# Mutating a minibinder against a DinB-like protein

The surface that the binder covered on its target, a bacterial DinB-like domain-containing protein, was made up of helices bearing histidines and hydrophobic side chains, a stretch of strand, and several loops. The binder was a 74-residue miniprotein that met this surface with its second and third helices and nearby loops.

Target sequence: MEITSVKGFLDYYEKVRERTNRLLSVVQPEHLEFTYKSGKYTVADQIRHIATIERYMYGETISGRRSAYPGCGKDLADGYDTIIKYFNELHHQTIEIISQFSNEDLNKKCLTPANVQITIWKWLRAMVEHEIHHRGELYIYLNLLGVETPPLYGFSAEKVQKISITL

Starting binder sequence: MAFFSFDGDSSSSRRRARRRFYRRAQDLLSSNPRGSPDAFRAAMSLLAEIIREAGIEDDDDIEDLIYLFFFFFF

Predicted structure:
């Protein structure tokens, strides 16, 4: 899907982020260091990773700078409240960067960390898909922990089934 | 995988290219923990080499390679 409007993109991006935030709202402090295998991202690493790739890779490269991706370790933010604050702060900084773009800027090129150019609207689409990918991983982590996860689109399959039966 | 194919290459050349990429990806994962700045830099260097060697210039093809790279490494 082509992105032709900065306002349209930001409206879409905020809906994606609202779904991510809904999932994060069920994460508890005792979940933060869970991983399914030594050496893989923890729950906390996943949250920090979405934020730092968003801000320091995508945010920098669309602005004509080189990626400053700092990793996703505890040194960046540790503890539930600190991690969520960091996640939100980096999102707001990224939104501020994108909000300065014109619609015409979306068709300009930026230099990727692989030293090839890409159209900015395509790069922004990749940023959103990266968040969705890692949100999918978090969904699995929470299921492995036995945490009830919220419906991504407002209704569970069970609720839709119940409504259909009573009609 | 489509992004491991080189234009006009024979099937034996494509198989050799895929094996080389796979081995280098395994070395990267072994040498760098997932999510580190060093792992990211190494992964981007590998991707740059693949794009250059394959002569890939189309934005859609570059984007597909970046997505696949994130699925395998990040």
């Amino acid at each position: 899907m082509e992105i032709t409007s900065v306002k349209g993109f930001l409206d879409y991006y905020e809906k994606v982020r609202e779904r991510t935030n809904r999932l994060l709202s069920v994460v508890q402090p005792e979940h933060l260091e869970f991983t399914y295998k030594s050496g893989k991202y923890t729950v906390a690493d996943q949250i920090r990773h979405i934020a730092t790739i968003e801000r320091y890779m995508y945010g920098e490269t669309i602005s004509g700078r080189r990626s400053a991706y700092p990793g996703c370790g505890k040194d960046l933010a540790d503890g539930y409240d600190t991690i969520i604050k960091y996640f939100n702060e980096l999102h707001h900084q990224t939104i501020e960067i994108i909000s300065q773009f014109s619609n015409e800027d979306l068709n300009k090129k930026c230099l990727t960390p692989a030293n090839v150019q890409i159209t900015i609207w395509k790069w922004l689409r990749a940023m959103v898909e990266h968040e969705i990918h890692h949100r999918g991983e978090l969904y699995i982590y929470l299921n492995l922990l036995g945490v009830e996860t919220p419906p991504l689109y407002g209704f569970s399959a069970e609720k839709v089934q119940k409504i259909s039966i009573t009609l | 995988m489509a992004f491991f194919s080189f234009d006009g290459d024979s099937s034996s050349s494509r198989r050799r290219a895929r094996r080389r990429f796979y081995r280098r990806a395994q070395d990267l994962l072994s040498s760098n923990p997932r999510g580190s700045p060093d792992a990211f830099r190494a992964a981007m260097s590998l991707l740059a080499e693949i794009i250059r060697e394959a002569g890939i210039e189309d934005d859609d093809d570059i984007e597909d390679l970046i997505y696949l790279f994130f699925f395998f490494f990040f």

All structures and binding outcomes described here were computed, and none was measured. Each mutant was made from and compared with the parent sequence, meaning the best design up to that point. Mutations always refer to the binder.

## Ile62Leu/Phe71Lys

In the third helix, Ile62 rested against target Val116 and Phe71 against target His133. Replacing them with leucine and lysine was predicted to leave binding about the same, so the parent sequence stayed. Both new side chains only grazed those partners, while binder Ile66 picked up target Thr112, which may have offset the looser fit.

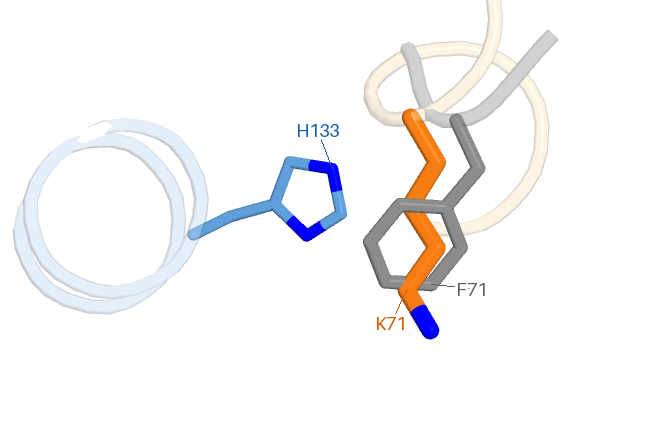
Phe71Lys beside target His133, with the old side chain in gray, the new one in orange and the target in blue. Only one of the repeated predictions is pictured each time, with dashes for its possible hydrogen bonds; some don't hold up in repeat predictions, and the text doesn't count them.

## Pro37His

Pro37, in the second helix, lay against the target loop at Pro70 and Gly71. Histidine here was predicted to weaken binding and was not kept. It only brushed target Tyr69, Pro70 and Gly71. Binder Gly35 gained a backbone hydrogen bond to target Cys72, but this apparently did not repay the loss of close packing.

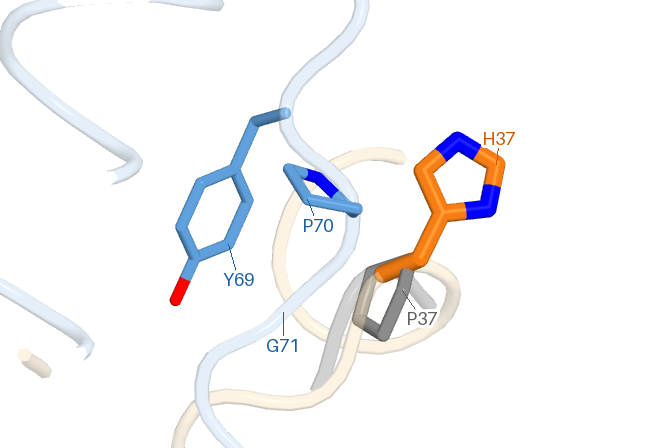
Pro37His with target Tyr69, Pro70 and Gly71.

## Ser36Pro

The loop residue Ser36 made only glancing contact with target Tyr69. Its mutation to proline was predicted to diminish binding, and the mutant was dropped. The proline skimmed target Gly71, and the distant hydrogen bond from binder Asp59 to target Thr119 disappeared. Proline restricts the backbone, so it may have shifted how the binder sat.

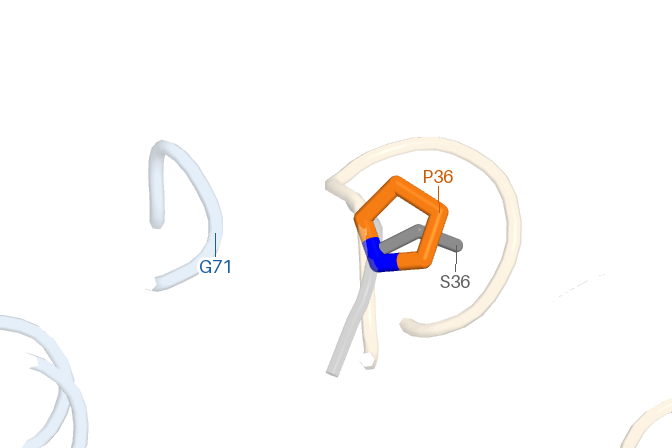
Ser36Pro with target Gly71.

## Gly35Ala/Phe74Val

The backbone of Gly35 was hydrogen-bonded to target Tyr69. Phe74, the last residue, leaned on target His49 and bonded through its backbone to target His134. Little change in binding was predicted for the double mutant, and the parent sequence stood. Ala35 lost the Tyr69 bond, whereas Val74 touched target Ile53 and made backbone hydrogen bonds to His49, His130 and His134. Gains and losses may have cancelled.

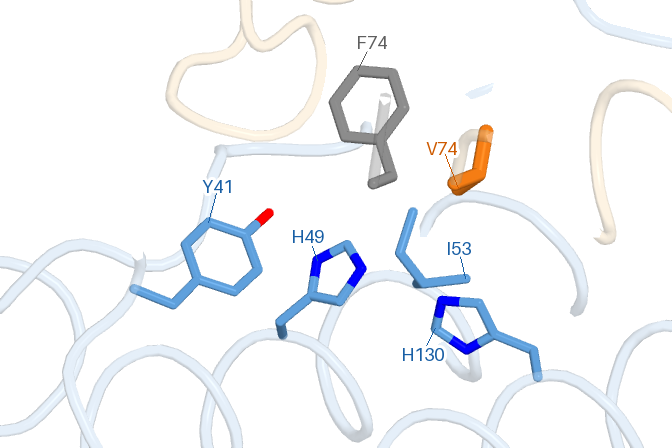
Phe74Val with target Tyr41, His49, Ile53 and His130.

## Pro37Lys/Ile62Val

Pro37 contacted target Pro70 and Gly71, and Ile62 contacted target Val116. Together, these mutations were predicted to strengthen binding, and the mutant became the parent sequence. Lys37 kept hold of Pro70, which histidine had not. Val62 reached both Val116 and Ile118, and binder Asp59 gained contact with target Ile118 and a hydrogen bond to the Thr119 backbone. The smaller valine may have let the helix settle against the strand, although neither mutation was tested alone.

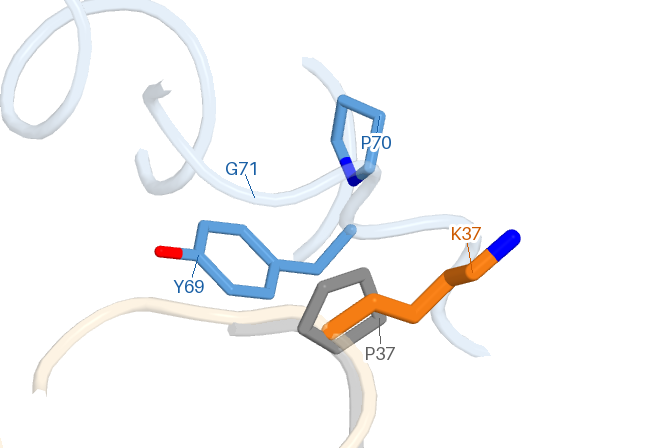
Pro37Lys with target Tyr69, Pro70 and Gly71.

## Ile51Phe/Ile66Phe

Ile51, in the second helix, touched target Val116, while Ile66, in the third, touched target Trp123. The pair of phenylalanines was predicted to boost binding and was carried forward. Phe51 covered target Ala114 as well as Val116, and Phe66 spanned Thr112, Ala114 and Trp123. The larger rings probably buried more of this largely nonpolar patch, outweighing the loss of the hydrogen bond between binder Tyr67 and target Glu129.

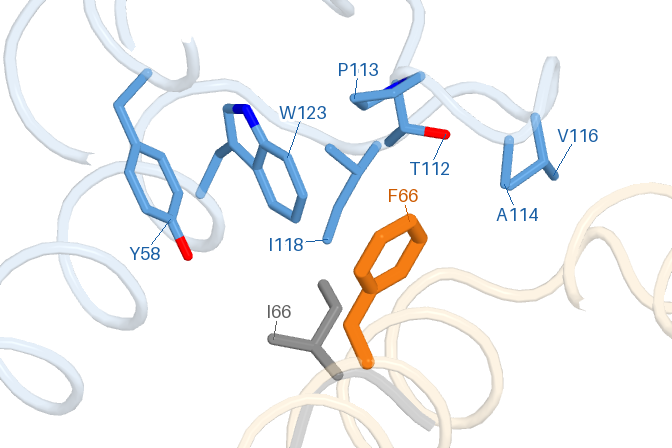
Ile66Phe with target residues including Thr112, Pro113, Ala114 and Trp123.

## Asn32Tyr

Asn32 sat in a loop and had no lasting contact with the target. Tyrosine at this position was predicted to strengthen binding, giving a new parent sequence. It made no lasting contact either, so any effect was presumably indirect. Binder Tyr67 regained its hydrogen bond to target Glu129, and binder Glu63 no longer crowded that like charge. However, binder Arg34 lost a salt bridge to target Glu137 and approached Lys40, so the contacts gave no clear explanation.

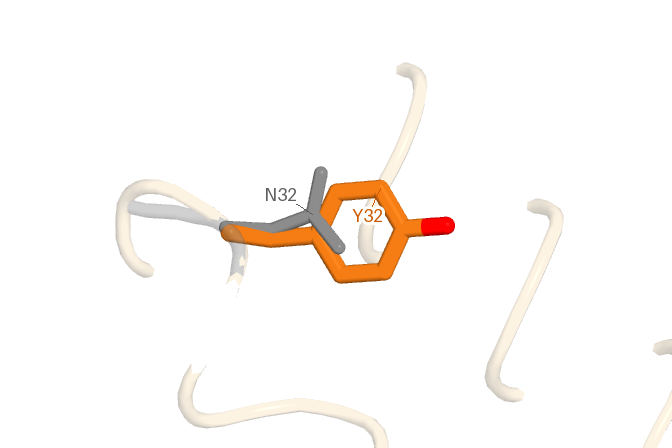
Asn32Tyr, with no target residue close enough to be drawn.

## Arg34Lys/Phe40Tyr/Glu63Leu

The loop residue Arg34 lay on target Tyr41, near the like charge of Lys40. Phe40 sat among target Met57, Tyr69 and Pro113, and Glu63 formed a salt bridge with target Arg125. A boost in binding was predicted, and all three mutations entered the parent sequence.

Lys34 nestled against target Lys40 and Tyr41. Tyr40 kept the contacts of the old ring and added a hydrogen bond to target Ser67, as its hydroxyl allows. Leu63 exchanged the salt bridge for packing against target Ile118, Lys122 and Trp123. An exposed salt bridge often contributes little, so burying nonpolar surface may have been the better trade, but the three effects could not be separated.

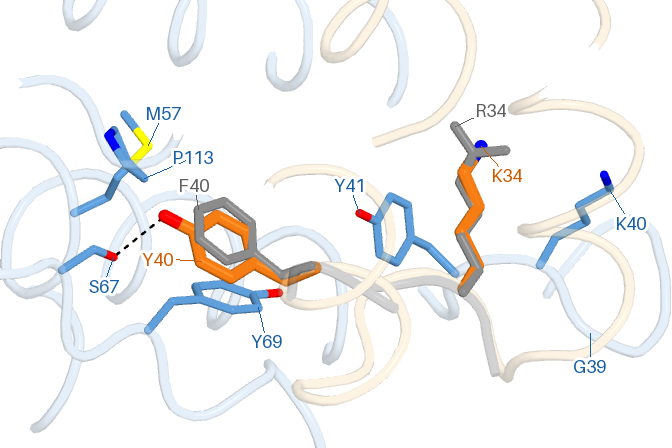
Phe40Tyr and Arg34Lys with target residues including Lys40, Tyr41, Met57, Ser67, Tyr69 and Pro113.

## Leu28Ile

Leu28, in the first helix, did not engage the target. The change to isoleucine was predicted to weaken binding and was discarded. Ile28 also stayed clear of the target, yet binder Phe74 lost its backbone hydrogen bond to target His49 and its contacts with Ile53 and Tyr69. A β-branched side chain suits a helix less well than leucine and may have disturbed the binder's own packing.

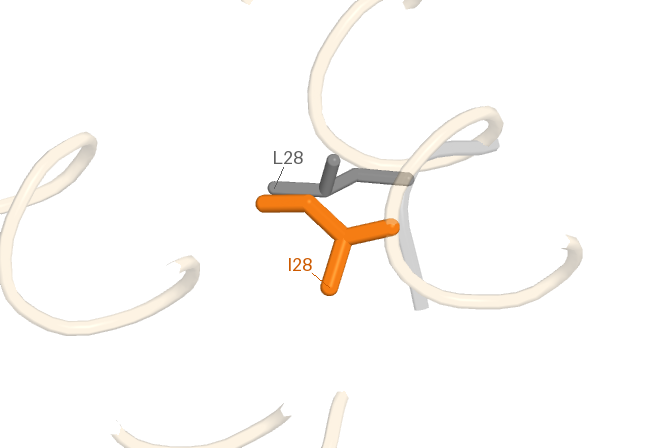
Leu28Ile, with no target residue near enough to show.

## Tyr40Trp/Glu57Thr/Phe66Leu

Tyr40 contacted target Met57, Ser67, Tyr69 and Pro113, with a hydrogen bond to Ser67. The loop residue Glu57 skimmed target Val116 and Gln117, and Phe66 covered target Thr112, Pro113, Ala114 and Trp123. This combination was predicted to diminish binding, so the parent sequence remained. Trp40 reached Ile53 but lost Ser67, Thr57 grazed only Gln117, and Leu66 held only Trp123, much as isoleucine had. The lost hydrogen bond and the reduced coverage were both plausible causes.

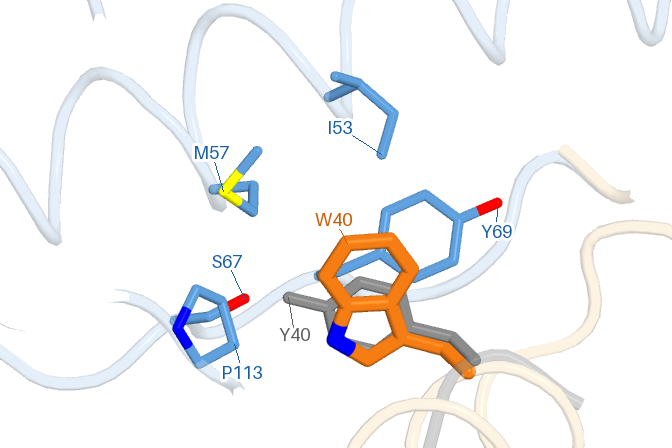
Tyr40Trp with target Ile53, Met57, Ser67, Tyr69 and Pro113.

## Ser13Gln/Phe71Ala

Ser13, in the first helix, had no target partner, whereas Phe71 lay against target His133. The mutations were predicted to weaken binding and were not retained. Neither new residue held a contact with the target. Losing His133 seemed the likelier cause, though Gln13 could not be excluded. The earlier lysine at position 71, tolerated in a different background, had at least been long enough to graze that histidine.

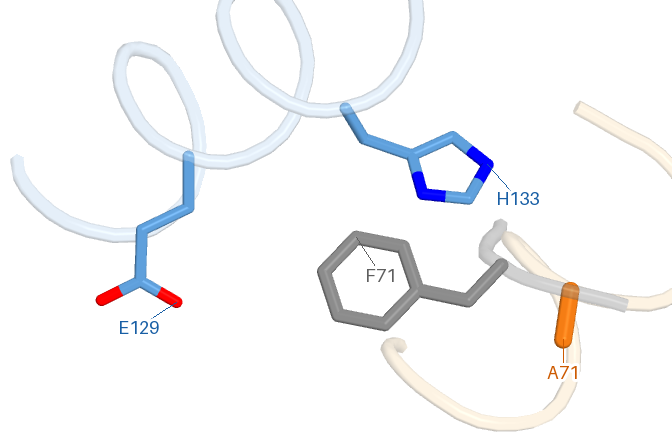
Phe71Ala with target Glu129 and His133.

## Ser45Asp

Ser45 belonged to the second helix but made no persistent contact with the target. With aspartate in its place, predicted binding was essentially unchanged, and the parent sequence was kept. The new charge found no target partner, which probably explained the indifference.

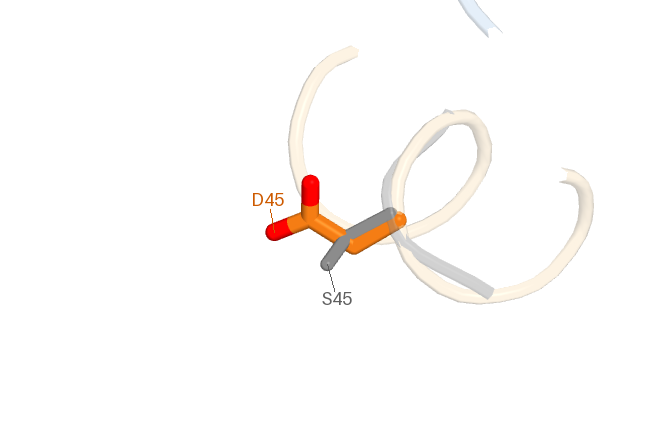
Ser45Asp, with no target residue within drawing range.

## Gly35Ser/Asp60Glu/Phe70Glu

Gly35 made its backbone hydrogen bond to target Tyr69. In the third helix, Asp60 paired with target Lys122, and Phe70 sat against target Ile53, Met57 and His130. Binding was predicted to weaken, and the mutant was set aside.

Ser35 bonded to the backbone of target Cys72 instead, and Glu60 bridged both Lys122 and Arg125. Glu70 made only faint contacts, and binder Tyr40 lost target Ser67 and Pro113. A carboxylate in a largely hydrophobic site was a likely liability, although the altered loop may have contributed.

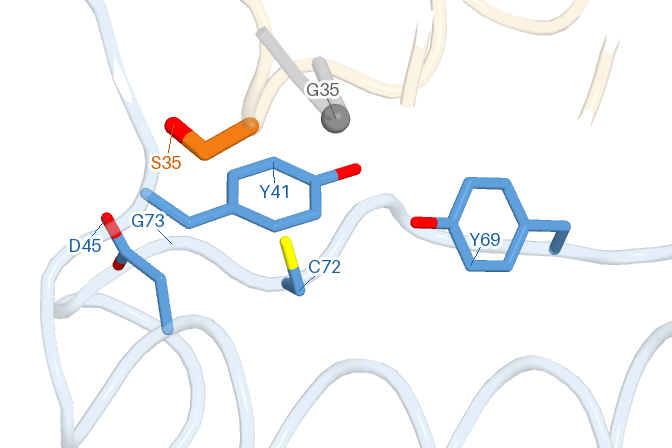
Gly35Ser with target Tyr41, Asp45, Tyr69, Cys72 and Gly73.

## Gly35Ala/Leu47Tyr/Phe70Leu

Gly35 was bonded to target Tyr69, Leu47 in the second helix just reached target Ala114, and Phe70 contacted target Ile53, Met57 and His130. The triple mutant was predicted to diminish binding sharply and was rejected.

Ala35 bonded to the backbone of target Cys72 and Gly73, and Tyr47 settled on Ala114. Leu70 kept only His130, and binder Tyr40 came away from target Met57, Ser67 and Pro113. Because Gly35Ala had been tolerated in an earlier mutant, the smaller residue at 70 or the bulkier one at 47 seemed more suspect.

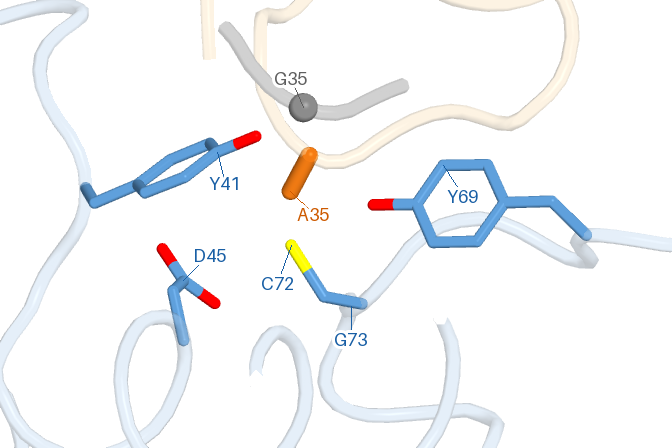
Gly35Ala with target Tyr41, Asp45, Tyr69, Cys72 and Gly73.

## Met1Gly/Arg20Val

Neither Met1, at the start of the chain, nor Arg20, in the first helix, engaged the target. These mutations were predicted to have little effect on binding and were not adopted. Both new residues also stayed out of the interface, consistent with that result.

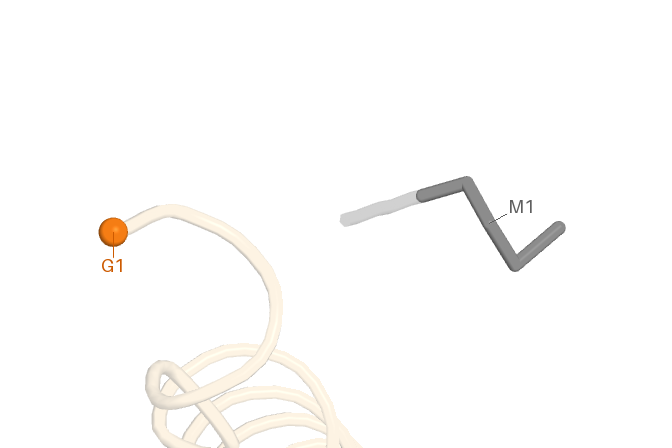
Met1Gly, with the old binder laid onto the new pose and no target residue close enough to be drawn.

## Met44Ala/Phe70Tyr

Met44, in the second helix, touched target Pro113, and Phe70 touched target Ile53, Met57 and His130. The pair was predicted to weaken binding, leaving the parent sequence in place. Ala44 still met Pro113. Tyr70 kept His130 and hydrogen-bonded to target Tyr58 but left Ile53 and Met57, while binder Tyr67 and Phe71 lost packing against target Ala126 and His133, respectively. Accommodating the hydroxyl may have displaced the helix, though shortening Met44 could also have mattered.

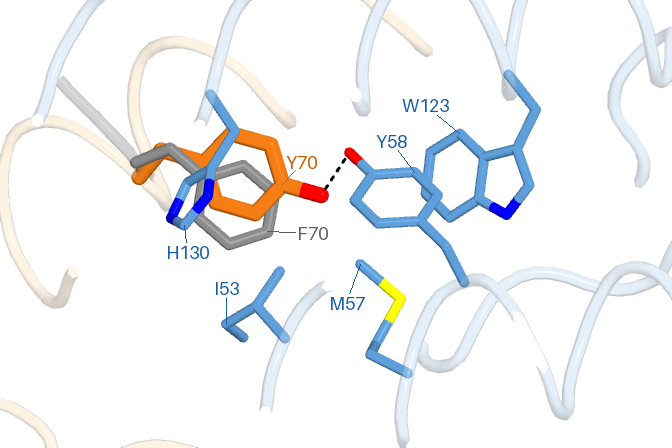
Phe70Tyr with target Ile53, Met57, Tyr58, Trp123 and His130.

## Arg15Glu/Ser31Arg

Arg15 and Ser31 both lay in the first helix, without target partners. No appreciable change in binding was predicted, and the parent sequence stayed. The new charges did not engage the target. Binder Phe74 lost its backbone hydrogen bond to target His134, apparently at little cost.

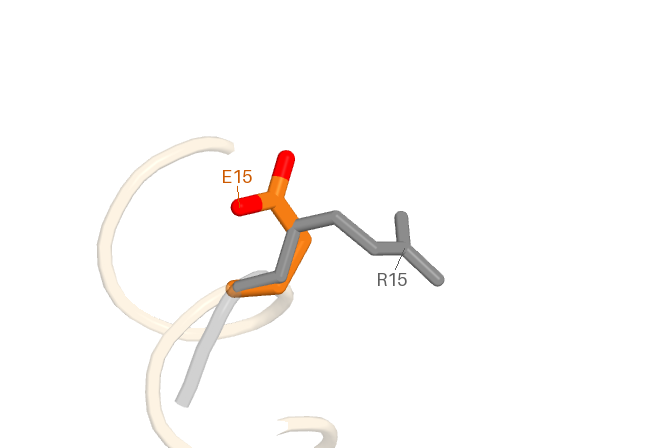
Arg15Glu, with no target residue near enough to show.

## Ser5Lys/Arg16Glu

Ser5, in the opening loop, and Arg16, in the first helix, were not part of the interface. This mutant was predicted to bind about as well as the parent sequence and did not replace it. Neither new residue found a target partner. Binder Phe70 slipped off target Ile53, suggesting that this contact alone was dispensable.

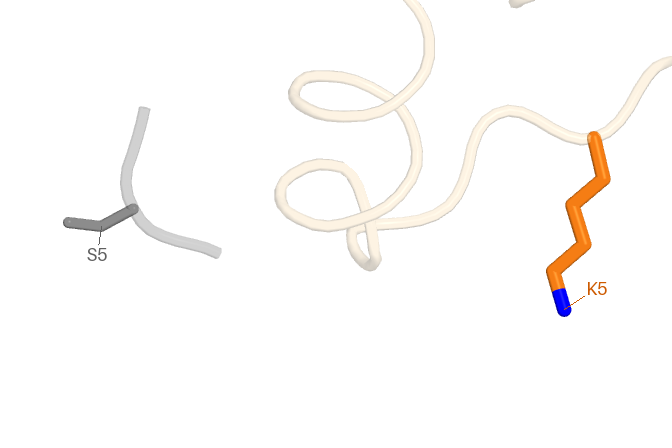
Ser5Lys, with the old binder laid onto the new pose and no target residue close enough to be drawn.

## The final design

The best design carried Asn32Tyr/Arg34Lys/Pro37Lys/Phe40Tyr/Ile51Phe/Ile62Val/Glu63Leu/Ile66Phe. It was predicted to bind far more strongly than the starting design, and its interface was modelled with confidence.

Final binder sequence: MAFFSFDGDSSSSRRRARRRFYRRAQDLLSSYPKGSKDAYRAAMSLLAEIFREAGIEDDDDVLDLFYLFFFFFF

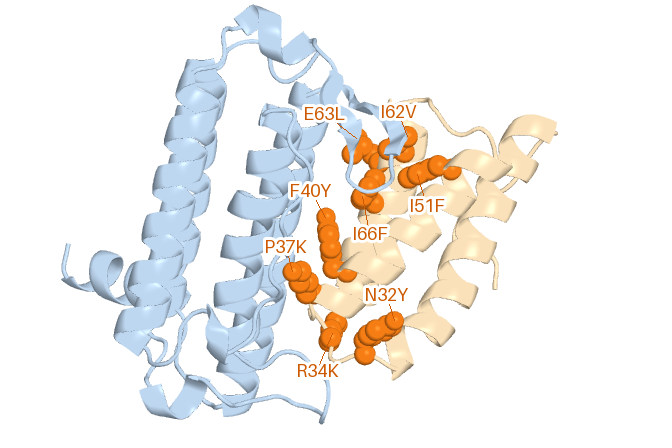
The final complex, with the target in pale blue, the binder in pale orange and the side chains that differ from the start as orange spheres.

## What this target wants from a binder

The predictions favored broad hydrophobic coverage of the target from Thr112 to Trp123, supplied by binder Phe51 and Phe66 with the smaller Val62 and Leu63. They also favored tyrosine at binder position 40, lying among target Met57, Tyr69 and Pro113 and hydrogen-bonding to Ser67, and phenylalanine at 70, against target Met57 and His130. Most of this evidence came from combined mutations, so it supported sets of residues more firmly than single ones.

Polar contacts bordered this core. Binder Asp59 paired with target Lys109 and Lys122, Asp60 with Lys122, Tyr67 with Glu129, and the Gly35 backbone with Tyr69. Binder Lys34 and Lys37 lay along the target loops, and Phe71 and Phe74 met the histidines. Tyrosine was favored at binder position 32, for reasons that remained unclear.

The predictions disfavored binder mutants with glutamate, leucine or tyrosine at 70, those carrying Tyr40Trp with Phe66Leu, and the one that cut Phe71 back to alanine. Pro37His, Ser36Pro and Leu28Ile were each unfavorable alone, the last without touching the target. Charge changes away from the interface offered no predicted gain.